The target is an AAA domain-containing protein from Rhodanobacteraceae, and the sequence used here may be just one domain of it.

Target sequence: MNLDNSESQLSSRLFDRVLASKQNLVAVETVDVADVMAQFRQFALRSGQSIYQWQDDLGISSLREGEVRVPGSKRMADALRYILQSMHFGIYIFTEAEGHLRPPNTGLLRQIGRARGGNERKVVFIGAKLNMPESLEEVTEHLSVERIMPQRPRLRDGRWVI

The binder is a 68-residue minibinder that meets the target with two helices.

Starting design: EEEEEEEEDDLQQFINLIRYMLRLLDKINEAMGNGSGGSSDEELRRLLNRAADLFHMAMAFLRSLARQ

Co-folded model of the target and the binder:
Amino acid sequence: MNLDNSESQLSSRLFDRVLASKQNLVAVETVDVADVMAQFRQFALRSGQSIYQWQDDLGISSLREGEVRVPGSKRMADALRYILQSMHFGIYIFTEAEGHLRPPNTGLLRQIGRARGGNERKVVFIGAKLNMPESLEEVTEHLSVERIMPQRPRLRDGRWVI
Amino acid sequence: EEEEEEEEDDLQQFINLIRYMLRLLDKINEAMGNGSGGSSDEELRRLLNRAADLFHMAMAFLRSLARQ
Repeated sequence: MNLDNSESQLSSRLFDRVLASKQNLVAVETVDVADVMAQFRQFALRSGQSIYQWQDDLGISSLREGEVRVPGSKRMADALRYILQSMHFGIYIFTEAEGHLRPPNTGLLRQIGRARGGNERKVVFIGAKLNMPESLEEVTEHLSVERIMPQRPRLRDGRWVI
Repeated sequence: EEEEEEEEDDLQQFINLIRYMLRLLDKINEAMGNGSGGSSDEELRRLLNRAADLFHMAMAFLRSLARQ
């Protein structure tokens, strides 16, 4: 007897889409950034995938250990240089980065976007309106959370509220 | 002068990272010593994943110093 498993995977589908992207830069548009971050945090806690977040003037931290930071990563350019130097695959999340998408950051991001052969990194921007500079469009995939996970799903007893 | 303050801050952040890793290793040792079975294995795996993240962060900082 086949059961429909597609609905049970809805909350993890965003993460799967980000990982399956052929681009190293992914722009995730959502009306609820906090909800998306909570989903990434839950996935980091239950999987072996390293996921980090950069916060302006705080630096890079792991979603598994938010109290410690990569030393010297408070400025976005320095954080991007750290990402380029990393020797393991990781996912790096940037929220509210729009004001920082200018040189030298755009040049560093383009280097990350073109990395190949084991030097690949995944950089994920999350926000409501992500205006990516034209120079980054060729290395960036855009995802819309509302198109992946439309309105809250209904329960079989019909008690869900949208 | 301002560069020296930033280097001191970075070094202090690195020391704090190492101290946190050591505390995490203590938790790992406790989890291994309890011998509680399958659910203990999952908790141990989560602790090891947290430690791996911290290790990668520390190694990246050391690599940046070695470039100088």

The site consists largely of loops. One stretch of the target runs from Arg64 through Glu65, Val68 and Pro71 to Lys74, offering both charged and nonpolar side chains. Nearby are Ser50, the strand residues Tyr52 and Ser62, and a patch containing Tyr82, Met87 and His88. The binder's first helix lies along the stretch from Glu65 to Gly72, while its second reaches across most of the site.

Every structure and every effect on binding described here is a computed judgment from a model of the complex, not a measurement. All mutations are in the binder, and each variant is built from and compared with the current lead, which at first is the starting design.

## Variant 1: Q13A and R50K

When Q13A and R50K are applied, contact with the target is predicted to weaken, so the lead is unchanged. The binder's Ala13 still rests against the target's Pro71, as glutamine did. Its Lys50 keeps the salt bridge to the target's Glu65 but loses arginine's packing against that residue and Arg64. Arginine's broad, flat tip may supply something beyond charge, although the alanine could also be responsible.

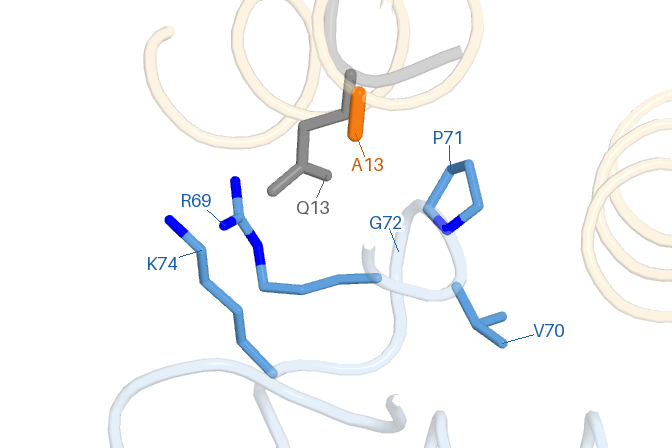
Q13A is shown near the target's Pro71 and Gly72, with the old side chain in gray, the new one in orange and target residues in blue. Dashes in these pictures mark polar contacts in a single prediction; some don't hold up in repeat predictions, and the text doesn't count them.

## Variant 2: L17F and F61M

L17F with F61M is worth a look because it leaves predicted binding about the same, and neither is kept. The binder's residue 17 still packs against the target's Val68, and residue 61 against Pro71. Elsewhere, contacts are traded: the binder's Asp10 and Phe14 leave Pro71, while its Met59 reaches the target's Met87. Both mutated positions appear to accept another greasy side chain.

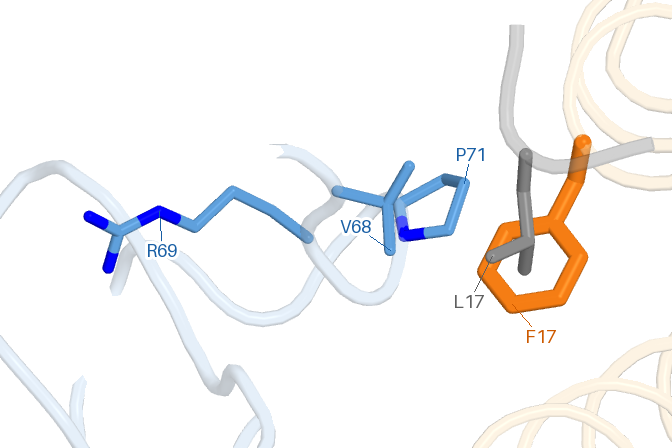
L17F is shown beside the target's Val68, Arg69 and Pro71.

## Variant 3: Y20V

For Y20V, the computational call is better binding, and this variant becomes the current lead. The binder's Tyr20 lay against the target's Glu65 and Val68. Valine keeps both contacts and also touches Glu67. A compact nonpolar side chain may let the first helix settle against this loop more comfortably than a large ring does.

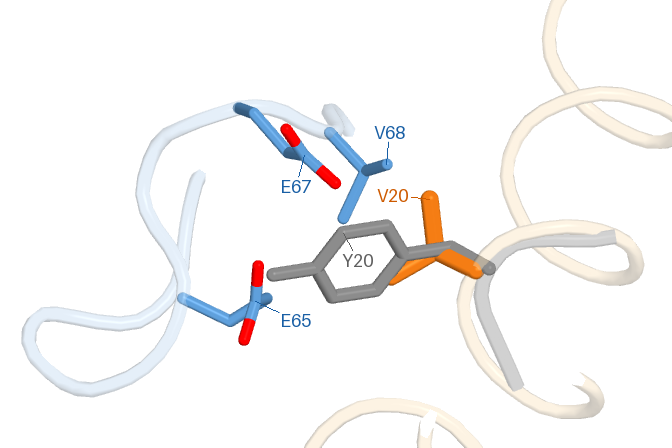
Y20V is shown with the target's Glu65, Glu67 and Val68.

## Variant 4: A60R and F61W

If the binder undergoes A60R and F61W, its complex is expected to form far less readily, and both are dropped. In the lead, the binder's Ala60 sits against the target's Tyr82 and its Phe61 against Pro71. The variant cannot be placed reliably, so its contacts are unknown. Crowding from enlarging two neighbors at once is a plausible explanation.

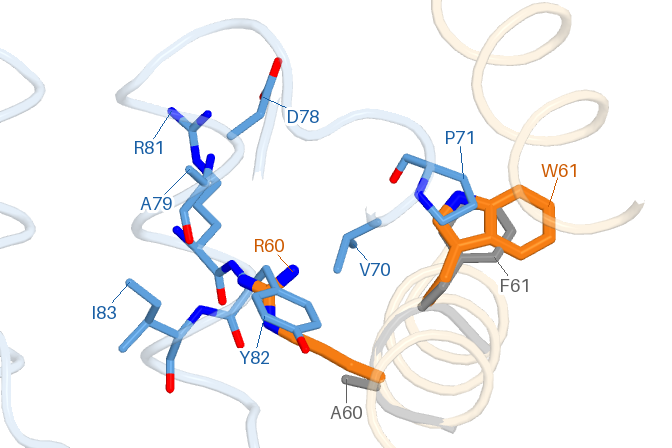
A60R and F61W are laid onto the earlier design's pose, near the target's Pro71, Arg81 and Tyr82.

## Variant 5: F14Y and R67K

Binding is next examined for F14Y with R67K, and the prediction is rough parity with the current lead, which stays. The binder's Tyr14 meets the target's Pro71 as phenylalanine did, and its Lys67, like the arginine, only grazes the target's Gln85. These conservative swaps preserve an aromatic ring and a positive charge without adding a contact.

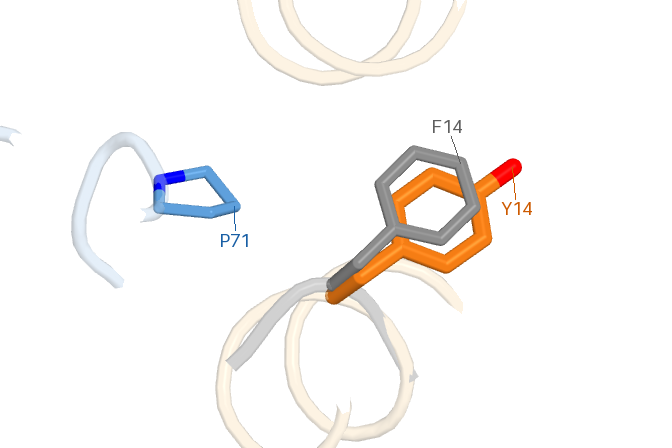
F14Y is shown against the target's Pro71.

## Variant 6: D53N and A60L

When it comes to D53N with A60L, modelled binding gets much worse, and the pair is discarded. The binder's Asp53 hydrogen-bonds to the target's Ser50 and Ser62 and forms a salt bridge with Arg64. Neutral asparagine gives these up and bonds to the backbone of the target's Phe89 in a shifted pose. The binder's Leu60 still touches Tyr82. Either the lost charge or the added bulk could drive the shift.

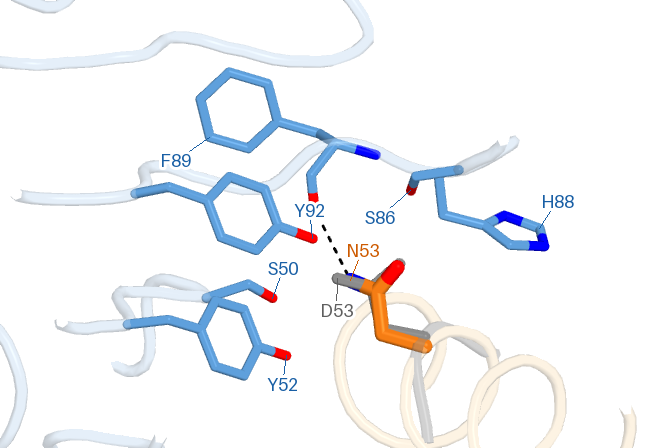
D53N is shown near the target's Ser50, His88 and Phe89, with the old binder laid onto the new pose.

## Variant 7: L24V and D53Y

With L24V and D53Y applied, binding should weaken sharply according to the model, so the lead stands. No trustworthy pose emerges. The binder's Leu24 only brushed the target's Glu65, which makes the tyrosine the likelier cause: it puts a bulky, uncharged ring where a small acid sat between serines and an arginine.

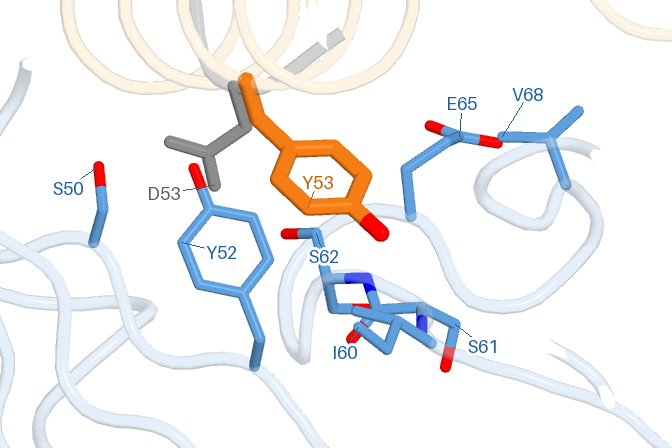
D53Y is laid onto the earlier design's pose, near the target's Ser50, Tyr52 and Ser62.

## Variant 8: N49V and H56S

N49V with H56S merits a look because it greatly impairs predicted binding; neither is carried forward. The binder's Asn49 hydrogen-bonded to the backbone of the target's Ser47 and packed against Arg64. Valine has no polar group and makes no lasting contact. The binder's Ser56 replaces packing on the target's His88 with a hydrogen bond, while its Asp53 loses hold of Ser62. The polar network seems to loosen, though either mutation could contribute.

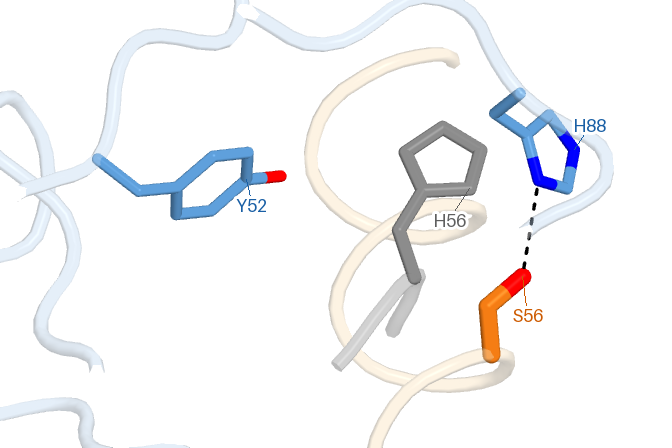
H56S is shown with the target's Tyr52 and His88.

## Variant 9: E3T and A60G

The modelled verdict on E3T with A60G is better binding, and both enter the current lead. The binder's residue 3 has no stable contact with the target in either form. Gly60 now just skims the target's Tyr82, while the binder's Arg63 gains a hydrogen bond to the backbone of Gln85. Removing a methyl group may let the helix approach differently, but glycine usually destabilizes helices, and its effect is not separated from that of E3T.

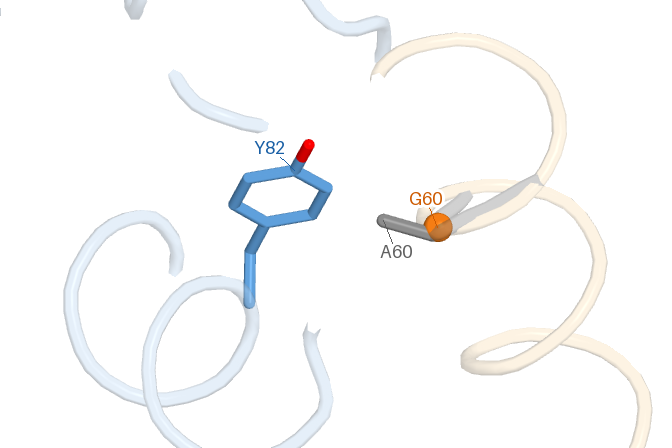
A60G is shown next to the target's Tyr82.

## Variant 10: R45Q and D53E

If the binder takes on R45Q and D53E, the complex is predicted to form much less readily, and the lead is retained. The binder's Glu53 keeps the bonds to the target's Ser50, Ser62 and Arg64, but its packing moves from the latter two to Ser50. The binder's Gln45 loses arginine's faint contact with the target's residues 45 to 47. Glutamate's extra length may disturb the fit, yet these changes do not fully explain so large a loss.

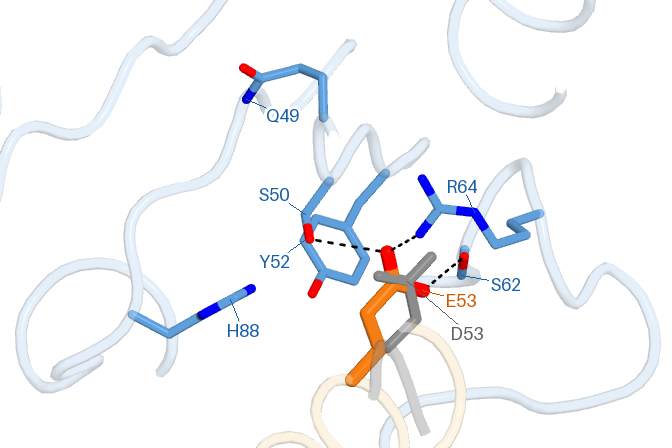
D53E is shown among the target's Ser50, Ser62 and Arg64.

## Variant 11: L54W and R67Q

For L54W with R67Q, the computed result is a large loss in binding relative to the current lead, and both are set aside. The binder's Leu54 packed against the target's Glu65 and Val68, whereas tryptophan finds no consistent contact. The binder's Met57 also loses the target's Arg69, although its Gln67 now packs against Gln85. The large ring probably does not fit the space that leucine fills.

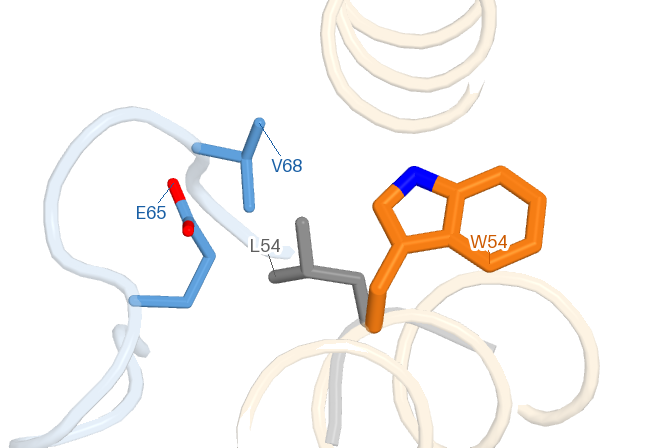
L54W is shown with the target's Glu65 and Val68.

## Variant 12: D9E

As for D9E, predicted binding stays about where it was, and the lead keeps aspartate. Either acid at the binder's position 9 forms a salt bridge with the target's Lys74, presumably because the flexible lysine can accommodate both lengths. The binder's Phe14 slips off Pro71 at no evident cost.

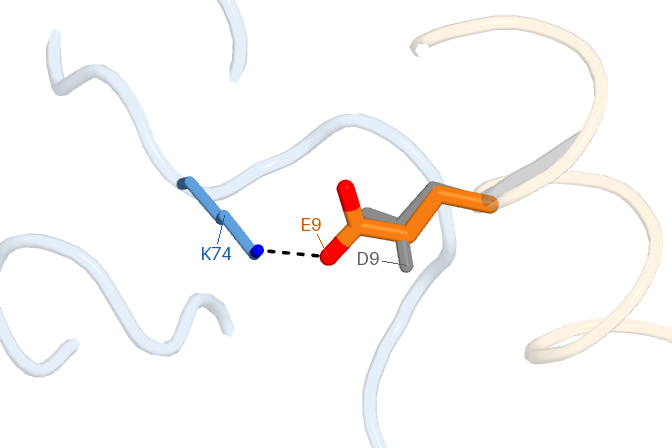
D9E is shown with the target's Lys74.

## Variant 13: R46M and D53M

Once R46M and D53M are introduced, binding is expected to weaken greatly, and neither is adopted. The model finds no dependable placement for the binder. Its Arg46 had only a marginal contact with the target's Leu45, so suspicion falls on Met53, which cannot reproduce aspartate's salt bridge or its strong hydrogen bonds.

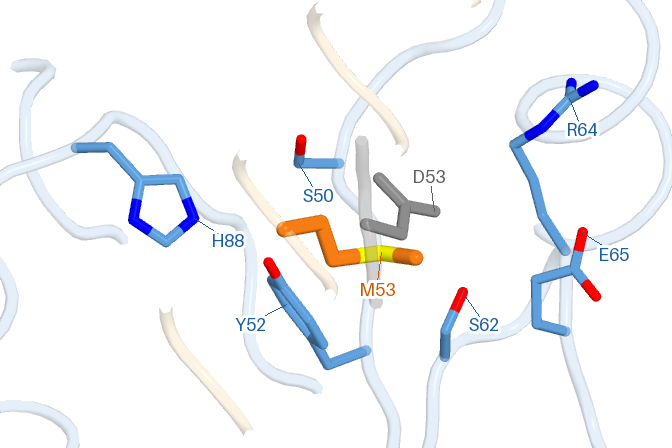
D53M is shown near the target's Ser50, Ser62 and Arg64.

## Variant 14: M21L and H56N

M21L with H56N is worth a look because it improves predicted binding, making this variant the current lead. The binder's residue 21 has no persistent target contact before or after, and its Asn56 packs against the target's His88 as histidine did. The binder's Arg67 now leans on the target's Gln85, while its Arg63 loses the backbone bond there. These contacts do not clearly explain the gain, which could come from either mutation.

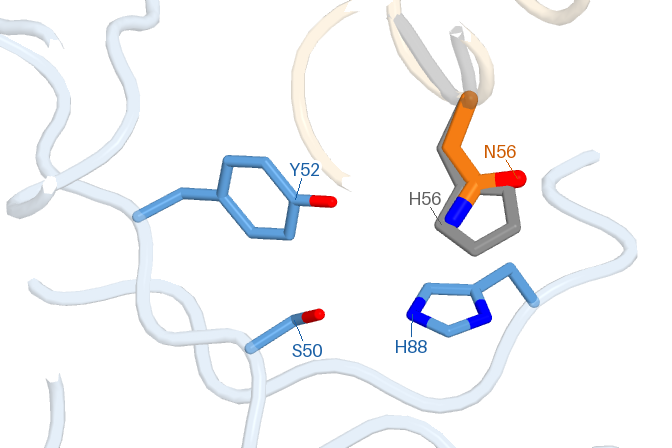
H56N is shown with the target's Ser50, Tyr52 and His88.

## Variant 15: D53S

On D53S, the computed call is much worse binding, so aspartate stays. The binder's Ser53 hydrogen-bonds to the target's Tyr52 but loses Ser50, Ser62 and Arg64. The binder's Asn49 also switches from the backbone of the target's Ser47 to that of Gly48. With no second mutation involved, this ties the loss to position 53 and suggests that a small polar group cannot stand in for the carboxylate.

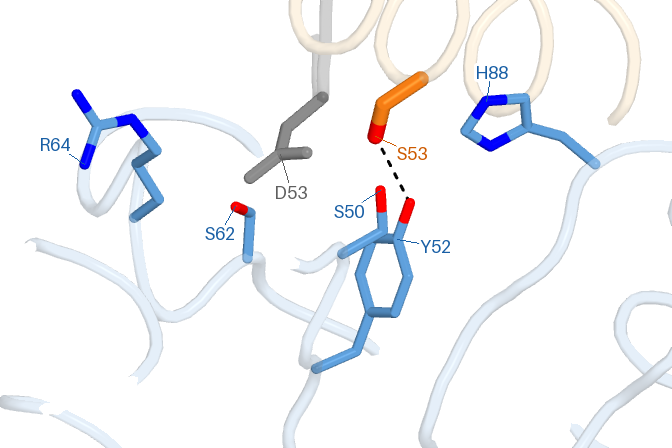
D53S is shown among the target's Ser50, Tyr52, Ser62 and Arg64.

## Variant 16: D53S and F61Y

If the binder carries D53S and F61Y, the modelled complex forms far less readily, and the lead holds. The pose is too uncertain to interpret. D53S alone already causes a large predicted loss, so little can be learned about tyrosine against the target's Pro71, except that it does not compensate.

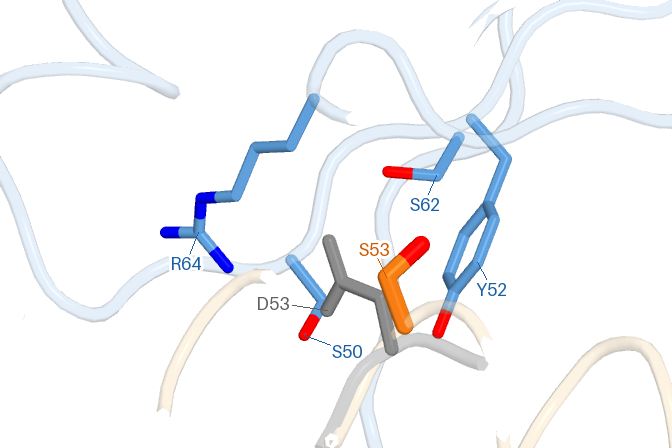
D53S is laid onto the earlier design's pose, near the target's Ser50, Ser62 and Arg64.

## Variant 17: D9E

Binding is examined for D9E again, now alongside Leu21 and Asn56, and the prediction is near parity with the current lead. The salt bridge to the target's Lys74 persists, and the binder's Arg63 regains its bond to the backbone of Gln85. The length of this acid again seems to matter little, and the mutation is not kept.

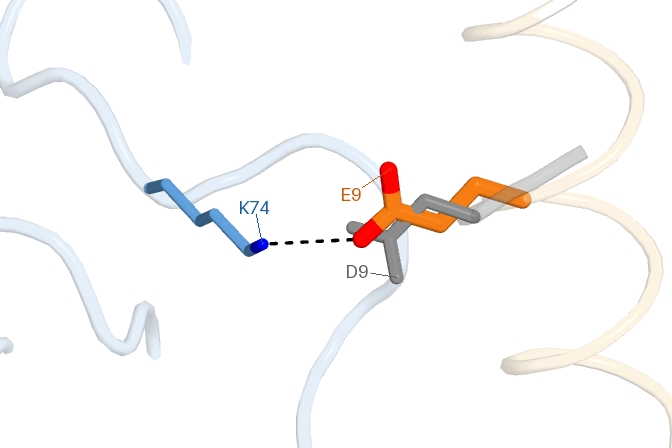
D9E is shown beside the target's Lys74.

## Variant 18: D53Y and G60L

Turning to D53Y with G60L, predicted binding gets much worse, and both are rejected. The binder adopts a different pose, with its Tyr53 against the target's Tyr52, Ser62, Val70 and His88. Its Leu60 packs against Pro71 and Tyr82, where glycine made only glancing contact with the latter. This new packing apparently cannot make up for the loss of aspartate's polar bonds and the original arrangement.

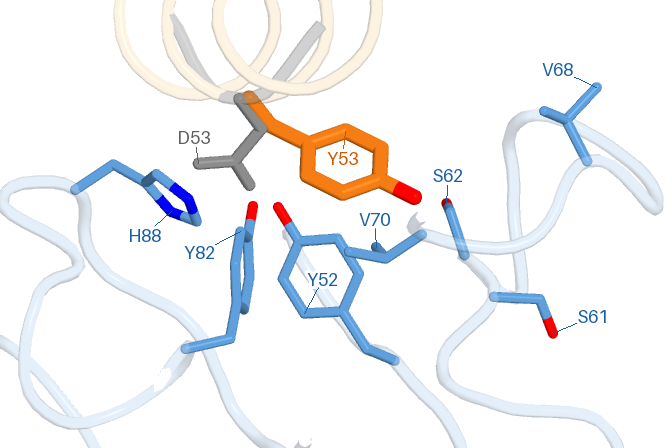
D53Y is shown near the target's Tyr52, Ser62, Val70 and His88, with the old binder laid onto the new pose.

## The final design

The best design overall is variant 14, which carries E3T, Y20V, M21L, H56N and A60G. It is predicted to bind far better than the starting design, and its interface is modelled with confidence.

Final design: EETEEEEEDDLQQFINLIRVLLRLLDKINEAMGNGSGGSSDEELRRLLNRAADLFNMAMGFLRSLARQ

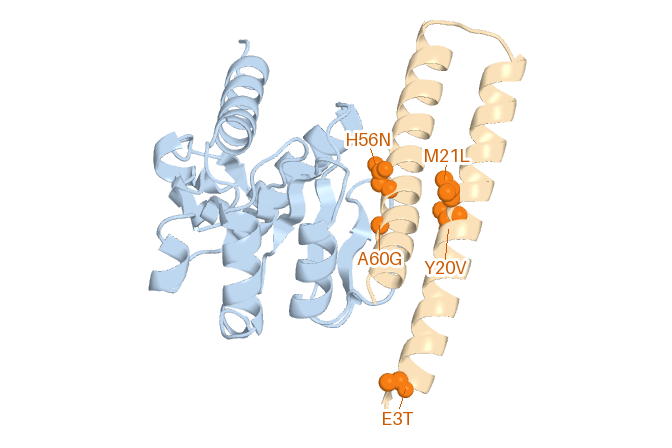
The whole final complex is shown with the target in pale blue, the binder in pale orange and the side chains that differ from the start as orange spheres.

## What this target wants

Above all, the predictions favor aspartate at the binder's position 53, bonded to the target's Ser50, Ser62 and Arg64. Every variant that replaces it fares far worse, even the one with glutamate, although only serine is tested alone. Around it, they favor keeping the binder's Asn49 for the backbone of the target's Ser47 and its Arg50 for Glu65. Either acid at binder position 9 serves the target's Lys74.

The nonpolar part of the interface rests on the target's Val68 and Pro71, covered by the binder's residues 14, 17, 20, 54, 57 and 61. Valine at 20 is the only improvement traced to a single mutation. Similar side chains appear tolerated at 14, 17 and 61, while Leu54 is best kept and Met57 is untested. Asn56 facing the target's His88 and Gly60 facing Tyr82 both belong to improved variants, though each arrives with a partner.

The predictions argue against disturbing the polar network around the binder's Asp53 and, more tentatively, against tryptophan at 54 or 61 and large side chains at 60, all tried only in pairs. At this site they favor well-placed polar groups and modestly sized packing residues over added bulk.